The target is a DUF2795 domain-containing protein from the Terrabacteria group, possibly just one domain of it: MAGTDASRPDPPTRGPTVAINPIELQKHLSGLDYPASKDAIVKKAEESGADSDTLDALQGIADKEYDAPTAINAAVSDAS

The starting binder is a nanobody (VHH): QVQLQESGGGLVQAGGSLRLSCAASRSIEGNYMMNWYRQPPGMQRELVATIFSDGDIDYADSVKGRFTISRDRARNTVYLQMNSLKPEDTGVYYCNALVFDRGFFYAEDYWGQGTQVTVSS

Predicted starting complex, target first:
């Protein structure tokens, strides 16, 4: 981490960092009713046209009910 | 840390309007979502509207065409304009911010205290 340069080093990698933007992920899930099952989440993303990287990430989350949008992003991070 | 304060709730007759405000204690930079939730009496909290950091907006089907979310960046405030109110819109309305670290999927989750909206028939 460079302390004096306006350029900054990238933060440590946690979960997907290149192929998936957390805001874009949430936009694909826009209109989803919570609580939501894994299947409902994947179906919503497919219907909204999410790319294969996003669908693969969502298919890797734990098969449970998700109560809020943050839970889905956290689950994607945990699965990676 | 961000603190959120809702205001603008109250008692209104069906067909009326209310404007809710959610003031944040500081500007929020980077990737974030600002959400309005509501909790009807005896029911689970439900998502009502979202405004994303890039300006995109989404609504629950039950409020589309009646509610409008908007943002005033200079005042660090998000609004929910509620028109054509129905008794079904009665509940506690909560403001929620999801603030993402740069380059990470983790979100800091902030909630306001809620403001009561009561729509009488």
């Amino acid at each position: 981490m460079a302390g004096t340069d306006a350029s900054r080093p990238d933060p440590p990698t946690r979960g997907p960092t290149v192929a998936i933007n957390p805001i874009e992920l949430q936009k694909h899930l826009s209109g989803l009713d919570y609580p939501a099952s894994k299947d409902a989440i994947v179906k919503k993303a497919e219907e909204s046209g999410a790319d294969s990287d996003t669908l693969d990430a969502l298919q890797g989350i734990a098969d449970k009910e998700y109560d809020a949008p943050t839970a889905i992003n956290a689950a994607v991070s945990d699965a990676s | 840390q961000v603190q959120l304060q809702e205001s603008g709730g109250g008692l209104v007759q069906a067909g009326g309007s209310l404007r809710l405000s959610c003031a944040a204690s500081r500007s929020i930079e980077g990737n974030y979502m600002m959400n309005w939730y509501r909790q009807p009496p005896g029911m689970q909290r439900e998502l009502v509207a979202t405004i994303f950091s890039d300006g995109d907006i989404d609504y629950a089907d039950s409020v589309k065409g009646r509610f409008t979310i908007s943002r005033d960046r200079a005042r660090n405030t998000v609004y929910l304009q509620m028109n054509s109110l129905k008794p079904e819109d009665t509940g506690v309305y909560y403001c929620n911010a999801l603030v993402f670290d740069r380059g990470f999927f983790y979100a800091e989750d902030y909630w306001g205290q809620g403001t009561q909206v009561t729509v009488s028939s």

The site is mostly helical. One stretch of the target contributes P22, I23, E24, Q26 and K27, flanked by the loop residues I20, N21 and S30, and another contributes P69, T70, N73, A74, V76, S77 and D78. Residues are numbered sequentially along each chain, not by an antibody scheme, and every swap is in the binder. All structures and outcomes here were computed rather than measured, so real binding may differ.

## Mutant 1: N31D

N31D, in CDR1, made no real difference in the prediction. The starting nanobody could not be placed reliably on the target, and although D31 lay against target I23 in the mutant, that brought no advantage. The starting sequence remained the working design.

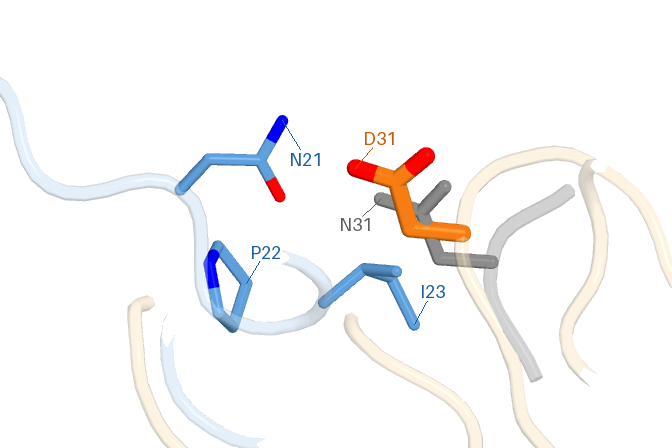
N31D near target N21, P22 and I23, with the old side chain gray, the new one orange and target residues blue. Dashes in these pictures mark polar contacts in a single prediction; the discussion ignores those that don't recur across predictions.

## Mutant 2: F52Y

With F52Y, in CDR2, the modelled interaction got stronger. Where the placement had been uncertain, Y52 now rested against target I23 and K27. Tyrosine keeps the aromatic ring and adds a hydroxyl, which plausibly suits a surface where a hydrophobic side chain adjoins a charged one. This became the working design.

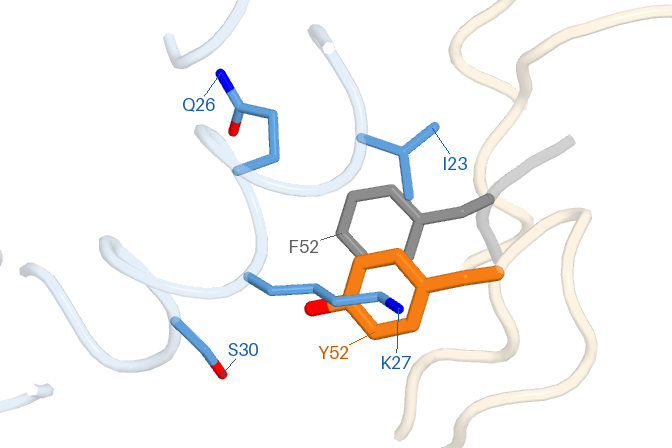
F52Y with target I23, Q26, K27 and S30.

## Mutant 3: N31D, D58R, F105L

Together, N31D, D58R in CDR2 and F105L in CDR3 came out ahead in the prediction. The binder shifted, though position 31 stayed against target P22 and I23. Position 58 traded a hydrogen bond with target S30 for simple contact.

The largest change was at 105. The phenylalanine had touched target P11 and S77, whereas leucine settled among target I20, P22, N73, V76 and S77 and hydrogen-bonded to N73 through its backbone. This mutant alone could not apportion the credit, and all three swaps were carried forward.

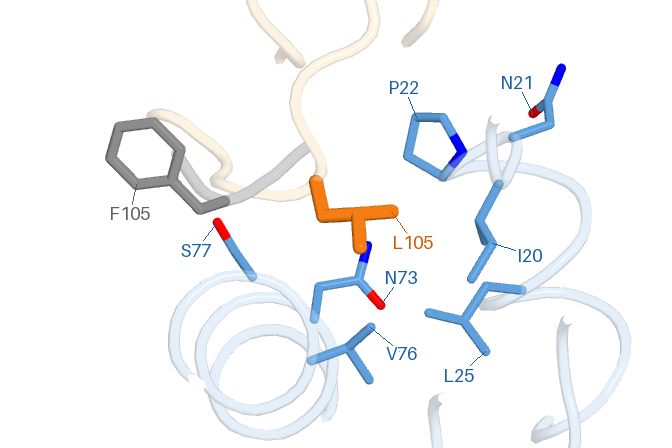
F105L among target I20, N21, P22, L25, N73, V76 and S77.

## Mutant 4: L105F

Restoring phenylalanine with L105F gave a predicted loss. The ring reached target N21 and L25, but contact with target S77 and the backbone hydrogen bond to target N73 disappeared. Branched leucine probably fits this largely hydrophobic patch better than a flat ring does. L105 stayed.

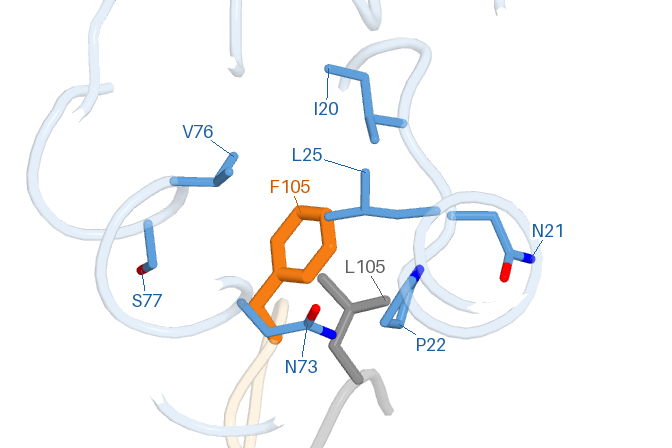
L105F among target I20, N21, P22, L25, N73, V76 and S77.

## Mutant 5: D31E

D31E left the modelled interaction about where it was. The longer acid kept its contacts with target P22 and I23 and added a hydrogen bond to target N21. Such a bond may earn little when both partners could bond to water instead. The working design kept D31.

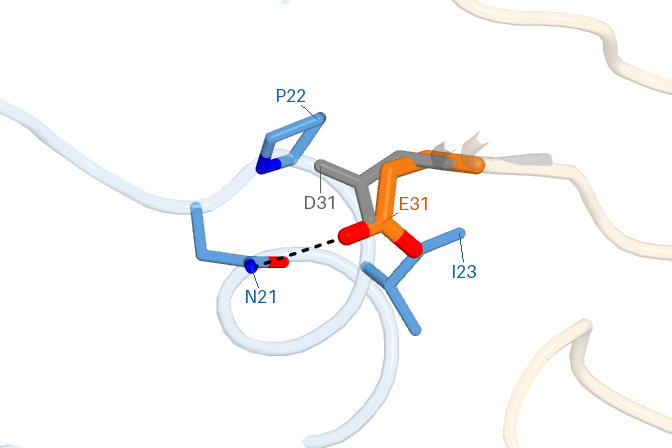
D31E beside target N21, P22 and I23.

## Mutant 6: F104S

A predicted gain followed F104S, in CDR3. Both the old ring and the new serine only grazed target P22, so the contacts do not explain the result. The swap joined the working design.

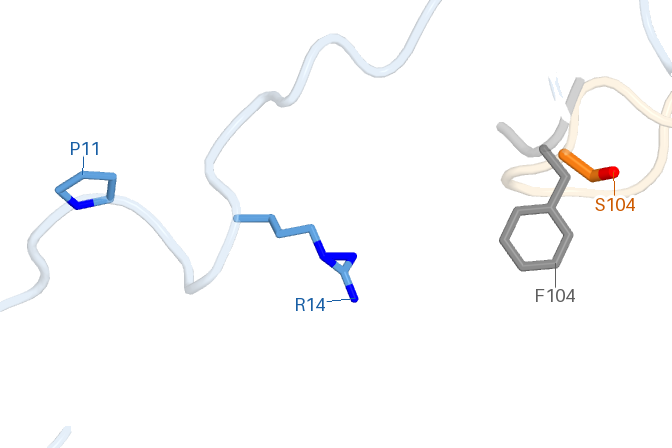
F104S with target P11 and R14.

## Mutant 7: R58D

Reversing the charge with R58D had no clear predicted effect. Arginine had been only lightly in touch with target K27 and S30, while aspartate hydrogen-bonded to S30. Tolerance of either charge suggests that this position contributed little. R58 was retained.

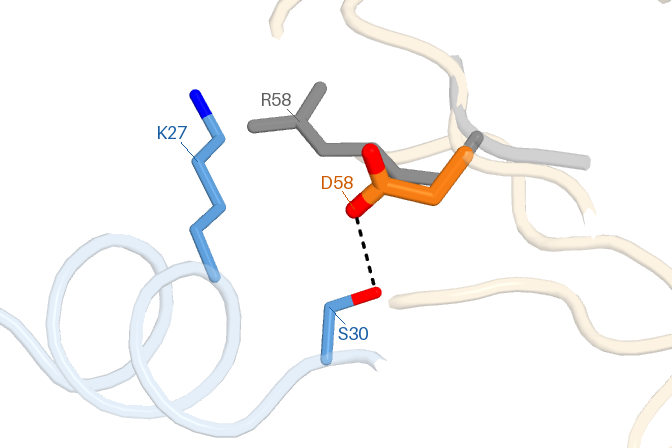
R58D near target K27 and S30.

## Mutant 8: Y52N

Y52N made the modelled interaction much weaker. Tyrosine had lain against target I23 and K27, but with asparagine the binder had no dependable placement. A short amide probably cannot replace the broad surface of the ring. The working design kept Y52.

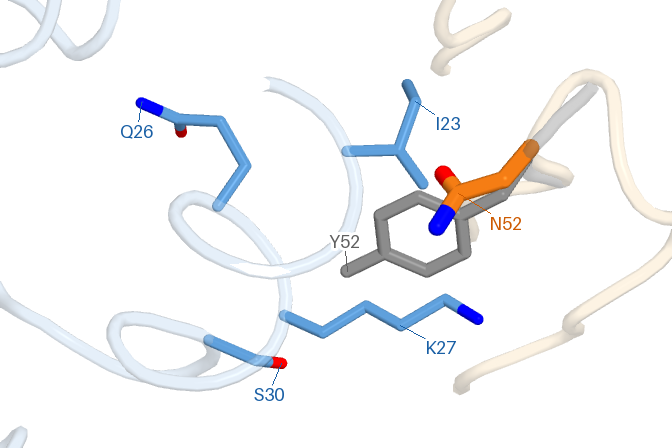
Y52N, laid onto the earlier design's pose, with target I23, Q26, K27 and S30.

## Mutant 9: Y52E, R58S, A107S

The combination of Y52E, R58S and the CDR3 swap A107S fell far behind in the prediction, and its position on the target was uncertain. Before the swaps, Y52 had sat against target I23 and K27, R58 had brushed target K27 and S30, and A107 had brushed target T70. Losing the ring was the likeliest cause, though not isolated here. None of the swaps was kept.

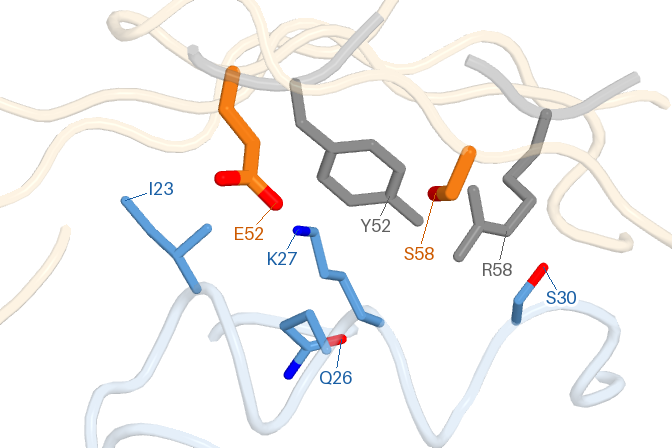
Y52E and R58S with target I23, Q26, K27 and S30.

## Mutant 10: D31F

D31F brought a large predicted loss and was discarded. Aspartate had rested on target P22 and I23, and with phenylalanine no reliable arrangement emerged. Hydrophobic neighbors do not guarantee room for a ring: this spot had accepted asparagine, aspartate and glutamate, so it may favor slimmer, polar side chains.

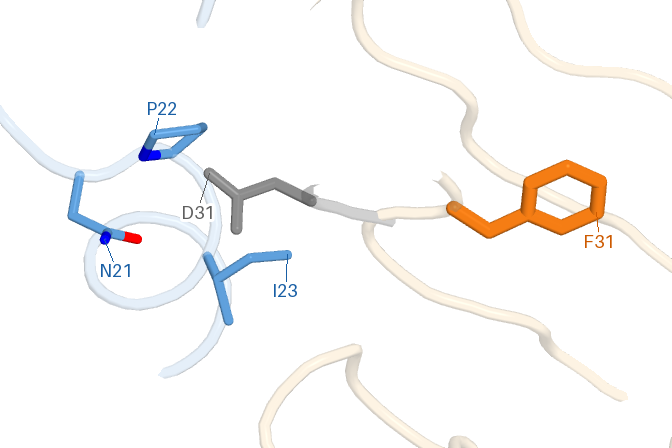
D31F, laid onto the earlier design's pose, with target N21, P22 and I23.

## Mutant 11: S53F, F100W

Pairing S53F in CDR2 with F100W in CDR3 weakened the modelled interaction sharply. S53 had skimmed target I23, and F100 had nestled against target P22, I23 and N73. With both enlarged, the binder could not be placed with confidence. Crowding around target I23 is plausible, but either swap could be responsible, and both were dropped.

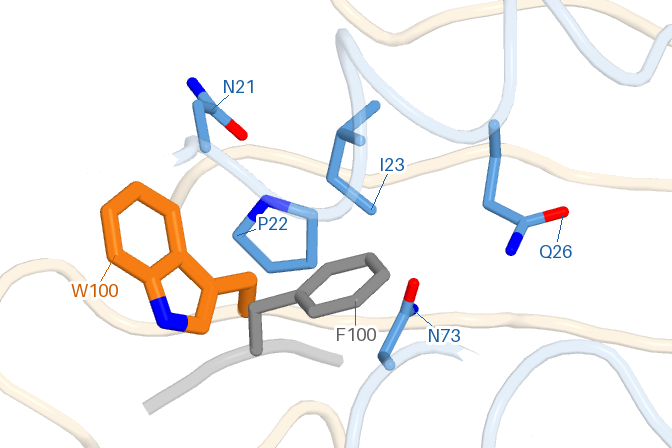
F100W with target N21, P22, I23, Q26 and N73.

## Mutant 12: Y52E

On its own, Y52E came out far behind in the prediction. The tyrosine's contacts with target I23 and K27 gave way to an uncertain placement, so this swap was enough to account for mutant 9. Glutamate might in principle pair with that lysine, but charge apparently could not substitute for the ring. Y52 stayed.

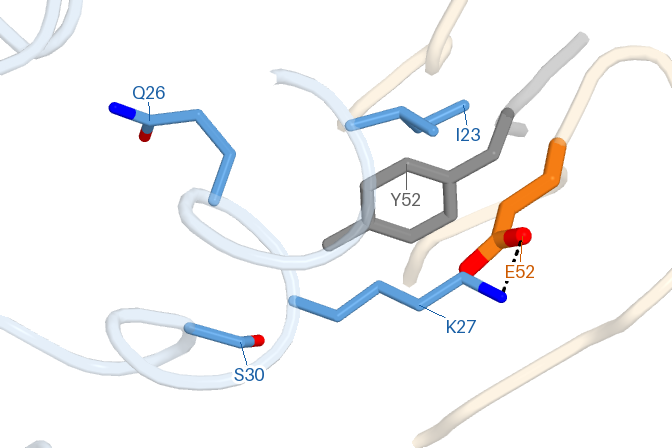
Y52E with target I23, Q26, K27 and S30.

## Mutant 13: Y52I, R58H, L105R

Y52I, R58H and L105R together produced a predicted loss. The binder sat differently, with position 52 moving from target I23 and K27 to Q26, and position 58 from target K27 and S30 to Y34 and P69. R105 left the leucine's patch and hydrogen-bonded to the backbone of target V18 and A19. These new bonds apparently did not repay the loss of the old arrangement, and the working design stood.

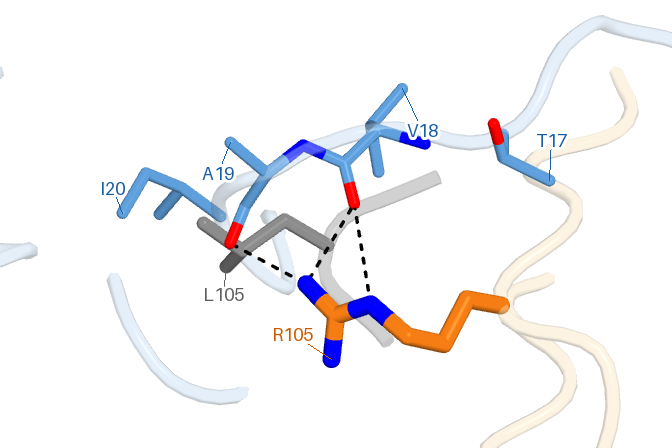
L105R with target T17, V18, A19 and I20, the old binder laid onto the new pose.

## Mutant 14: Y32K

The modelled interaction became far weaker with Y32K, in CDR1. The binder shifted, yet both side chains made only glancing contact with target I23, which leaves the size of the loss unexplained. The tyrosine may help shape the binder's own loops, and it was retained.

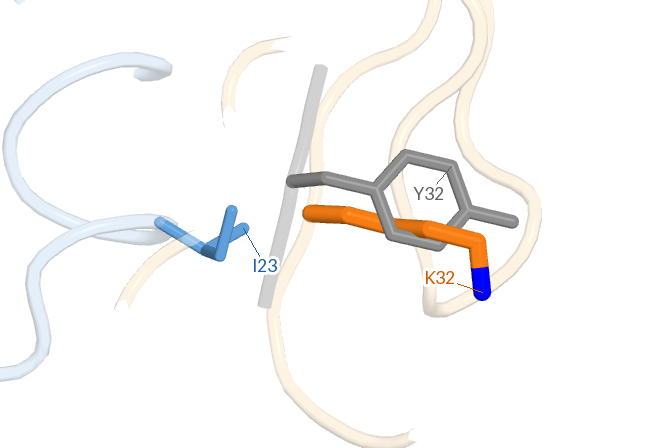
Y32K beside target I23.

## Mutant 15: D54Y

D54Y, in CDR2, caused a large predicted loss. Aspartate had formed a salt bridge with target K27, despite lying near the like charge of target E24. Tyrosine cannot make that bridge, and in the different pose that resulted it only brushed target T70. Lost charge, added bulk or both may have mattered. D54 stayed.

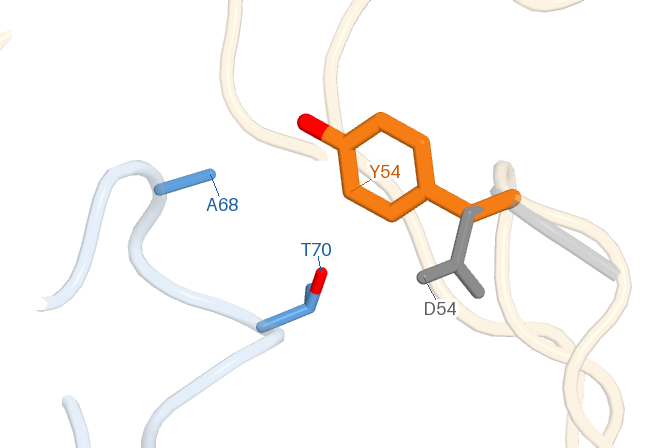
D54Y with target A68 and T70, the old binder laid onto the new pose.

## Mutant 16: D31K, Y52W, L98I

Combining D31K, Y52W and the CDR3 swap L98I put the design far behind in the prediction. K31 kept contact with target I23 but lost P22. W52 added target S30 to the tyrosine's contacts, and I98 touched target P69 and T70 just as leucine had. Binder R58 even gained a hydrogen bond to the backbone of target K27. These contacts identify no clear culprit, and none of the swaps was adopted.

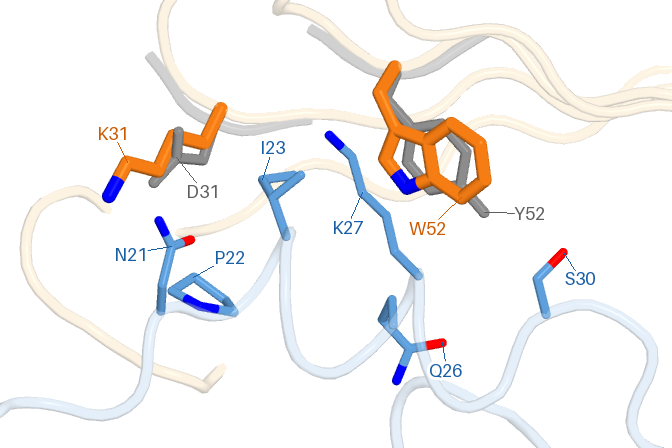
Y52W and D31K with target N21, P22, I23, Q26, K27 and S30.

## Mutant 17: D54S, D109T

With D54S and the CDR3 swap D109T, the modelled interaction got weaker. The pose changed: position 54 lost its salt bridge to target K27 and had no lasting contact, while position 109 went from grazing target T70 to lying against target I23. This fits a role for the salt bridge without isolating it. Both aspartates were kept.

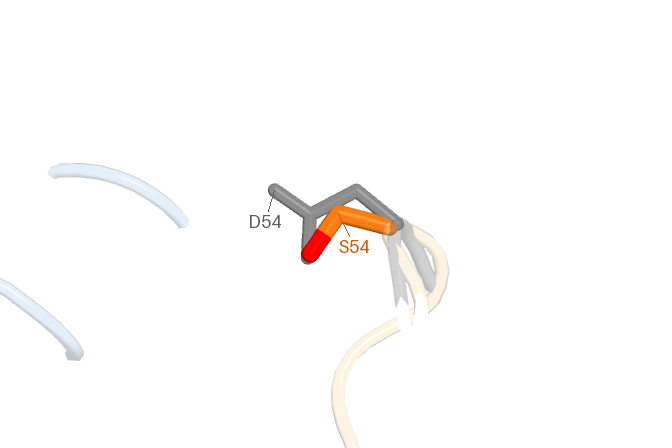
D54S, with the old binder laid onto the new pose and no target residue close enough to draw.

## Mutant 18: L98A, V99I

L98A and V99I, both in CDR3, yielded a predicted gain. Leucine had pressed against target P69 and T70, whereas alanine only grazed T70, and position 99 had no lasting target contact before or after.

The new contacts appeared elsewhere. Binder A107 closed in on target T70, binder D109 hydrogen-bonded to it, and binder R58 settled against target S30. A smaller residue at 98 may have let the loop seat more closely, though V99I could also have contributed. Both swaps were carried forward.

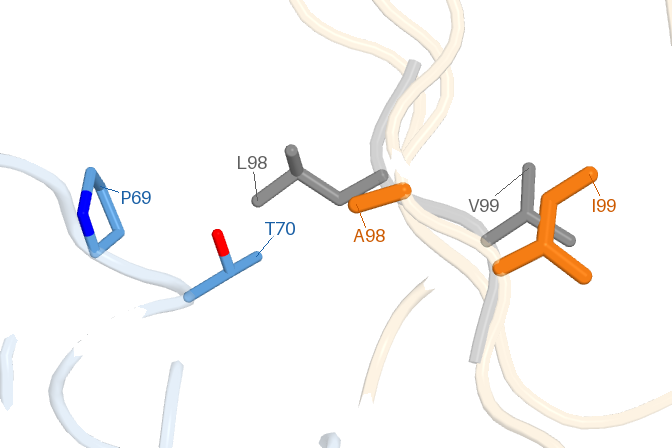
L98A and V99I with target P69 and T70.

## The final design

The best design overall carried N31D, F52Y, D58R, L98A, V99I, F104S and F105L: QVQLQESGGGLVQAGGSLRLSCAASRSIEGDYMMNWYRQPPGMQRELVATIYSDGDIRYADSVKGRFTISRDRARNTVYLQMNSLKPEDTGVYYCNAAIFDRGSLYAEDYWGQGTQVTVSS

It came out far ahead of the starting nanobody in the prediction, with a confidently modelled interface.

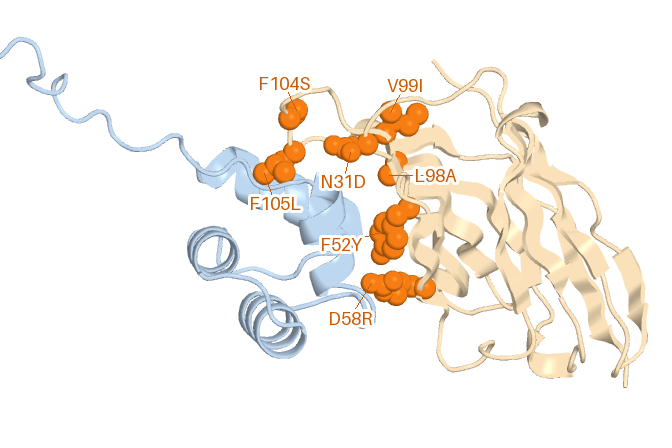
The final complex, with the target pale blue, the binder pale orange and side chains that differ from the start as orange spheres.

## What this target wants

The predictions favor tyrosine at binder position 52, against target I23 and K27, and leucine over phenylalanine at 105, against target I20, P22, N73, V76 and S77. They also favor aspartate at 54, which joined binder D56 in forming salt bridges to target K27. Binder F100 covered target P22, I23 and N73, although it was never varied alone.

Binder M33 lay against target Q26, and binder Y106 touched target A74 and S77 while hydrogen-bonding to D78, but neither was varied. Near target T70, the favored arrangement had A98 and I99 together, with binder A107 and D109 making the closer contacts. Serine was preferred to phenylalanine at 104, position 31 accepted either acid, and 58 tolerated either charge.

The swaps to avoid, according to the predictions, are asparagine or glutamate at 52, phenylalanine at 31, lysine at 32, tyrosine at 54, and bulkier residues at both 53 and 100. An added hydrogen bond or a larger side chain was not in itself a sign of stronger predicted binding.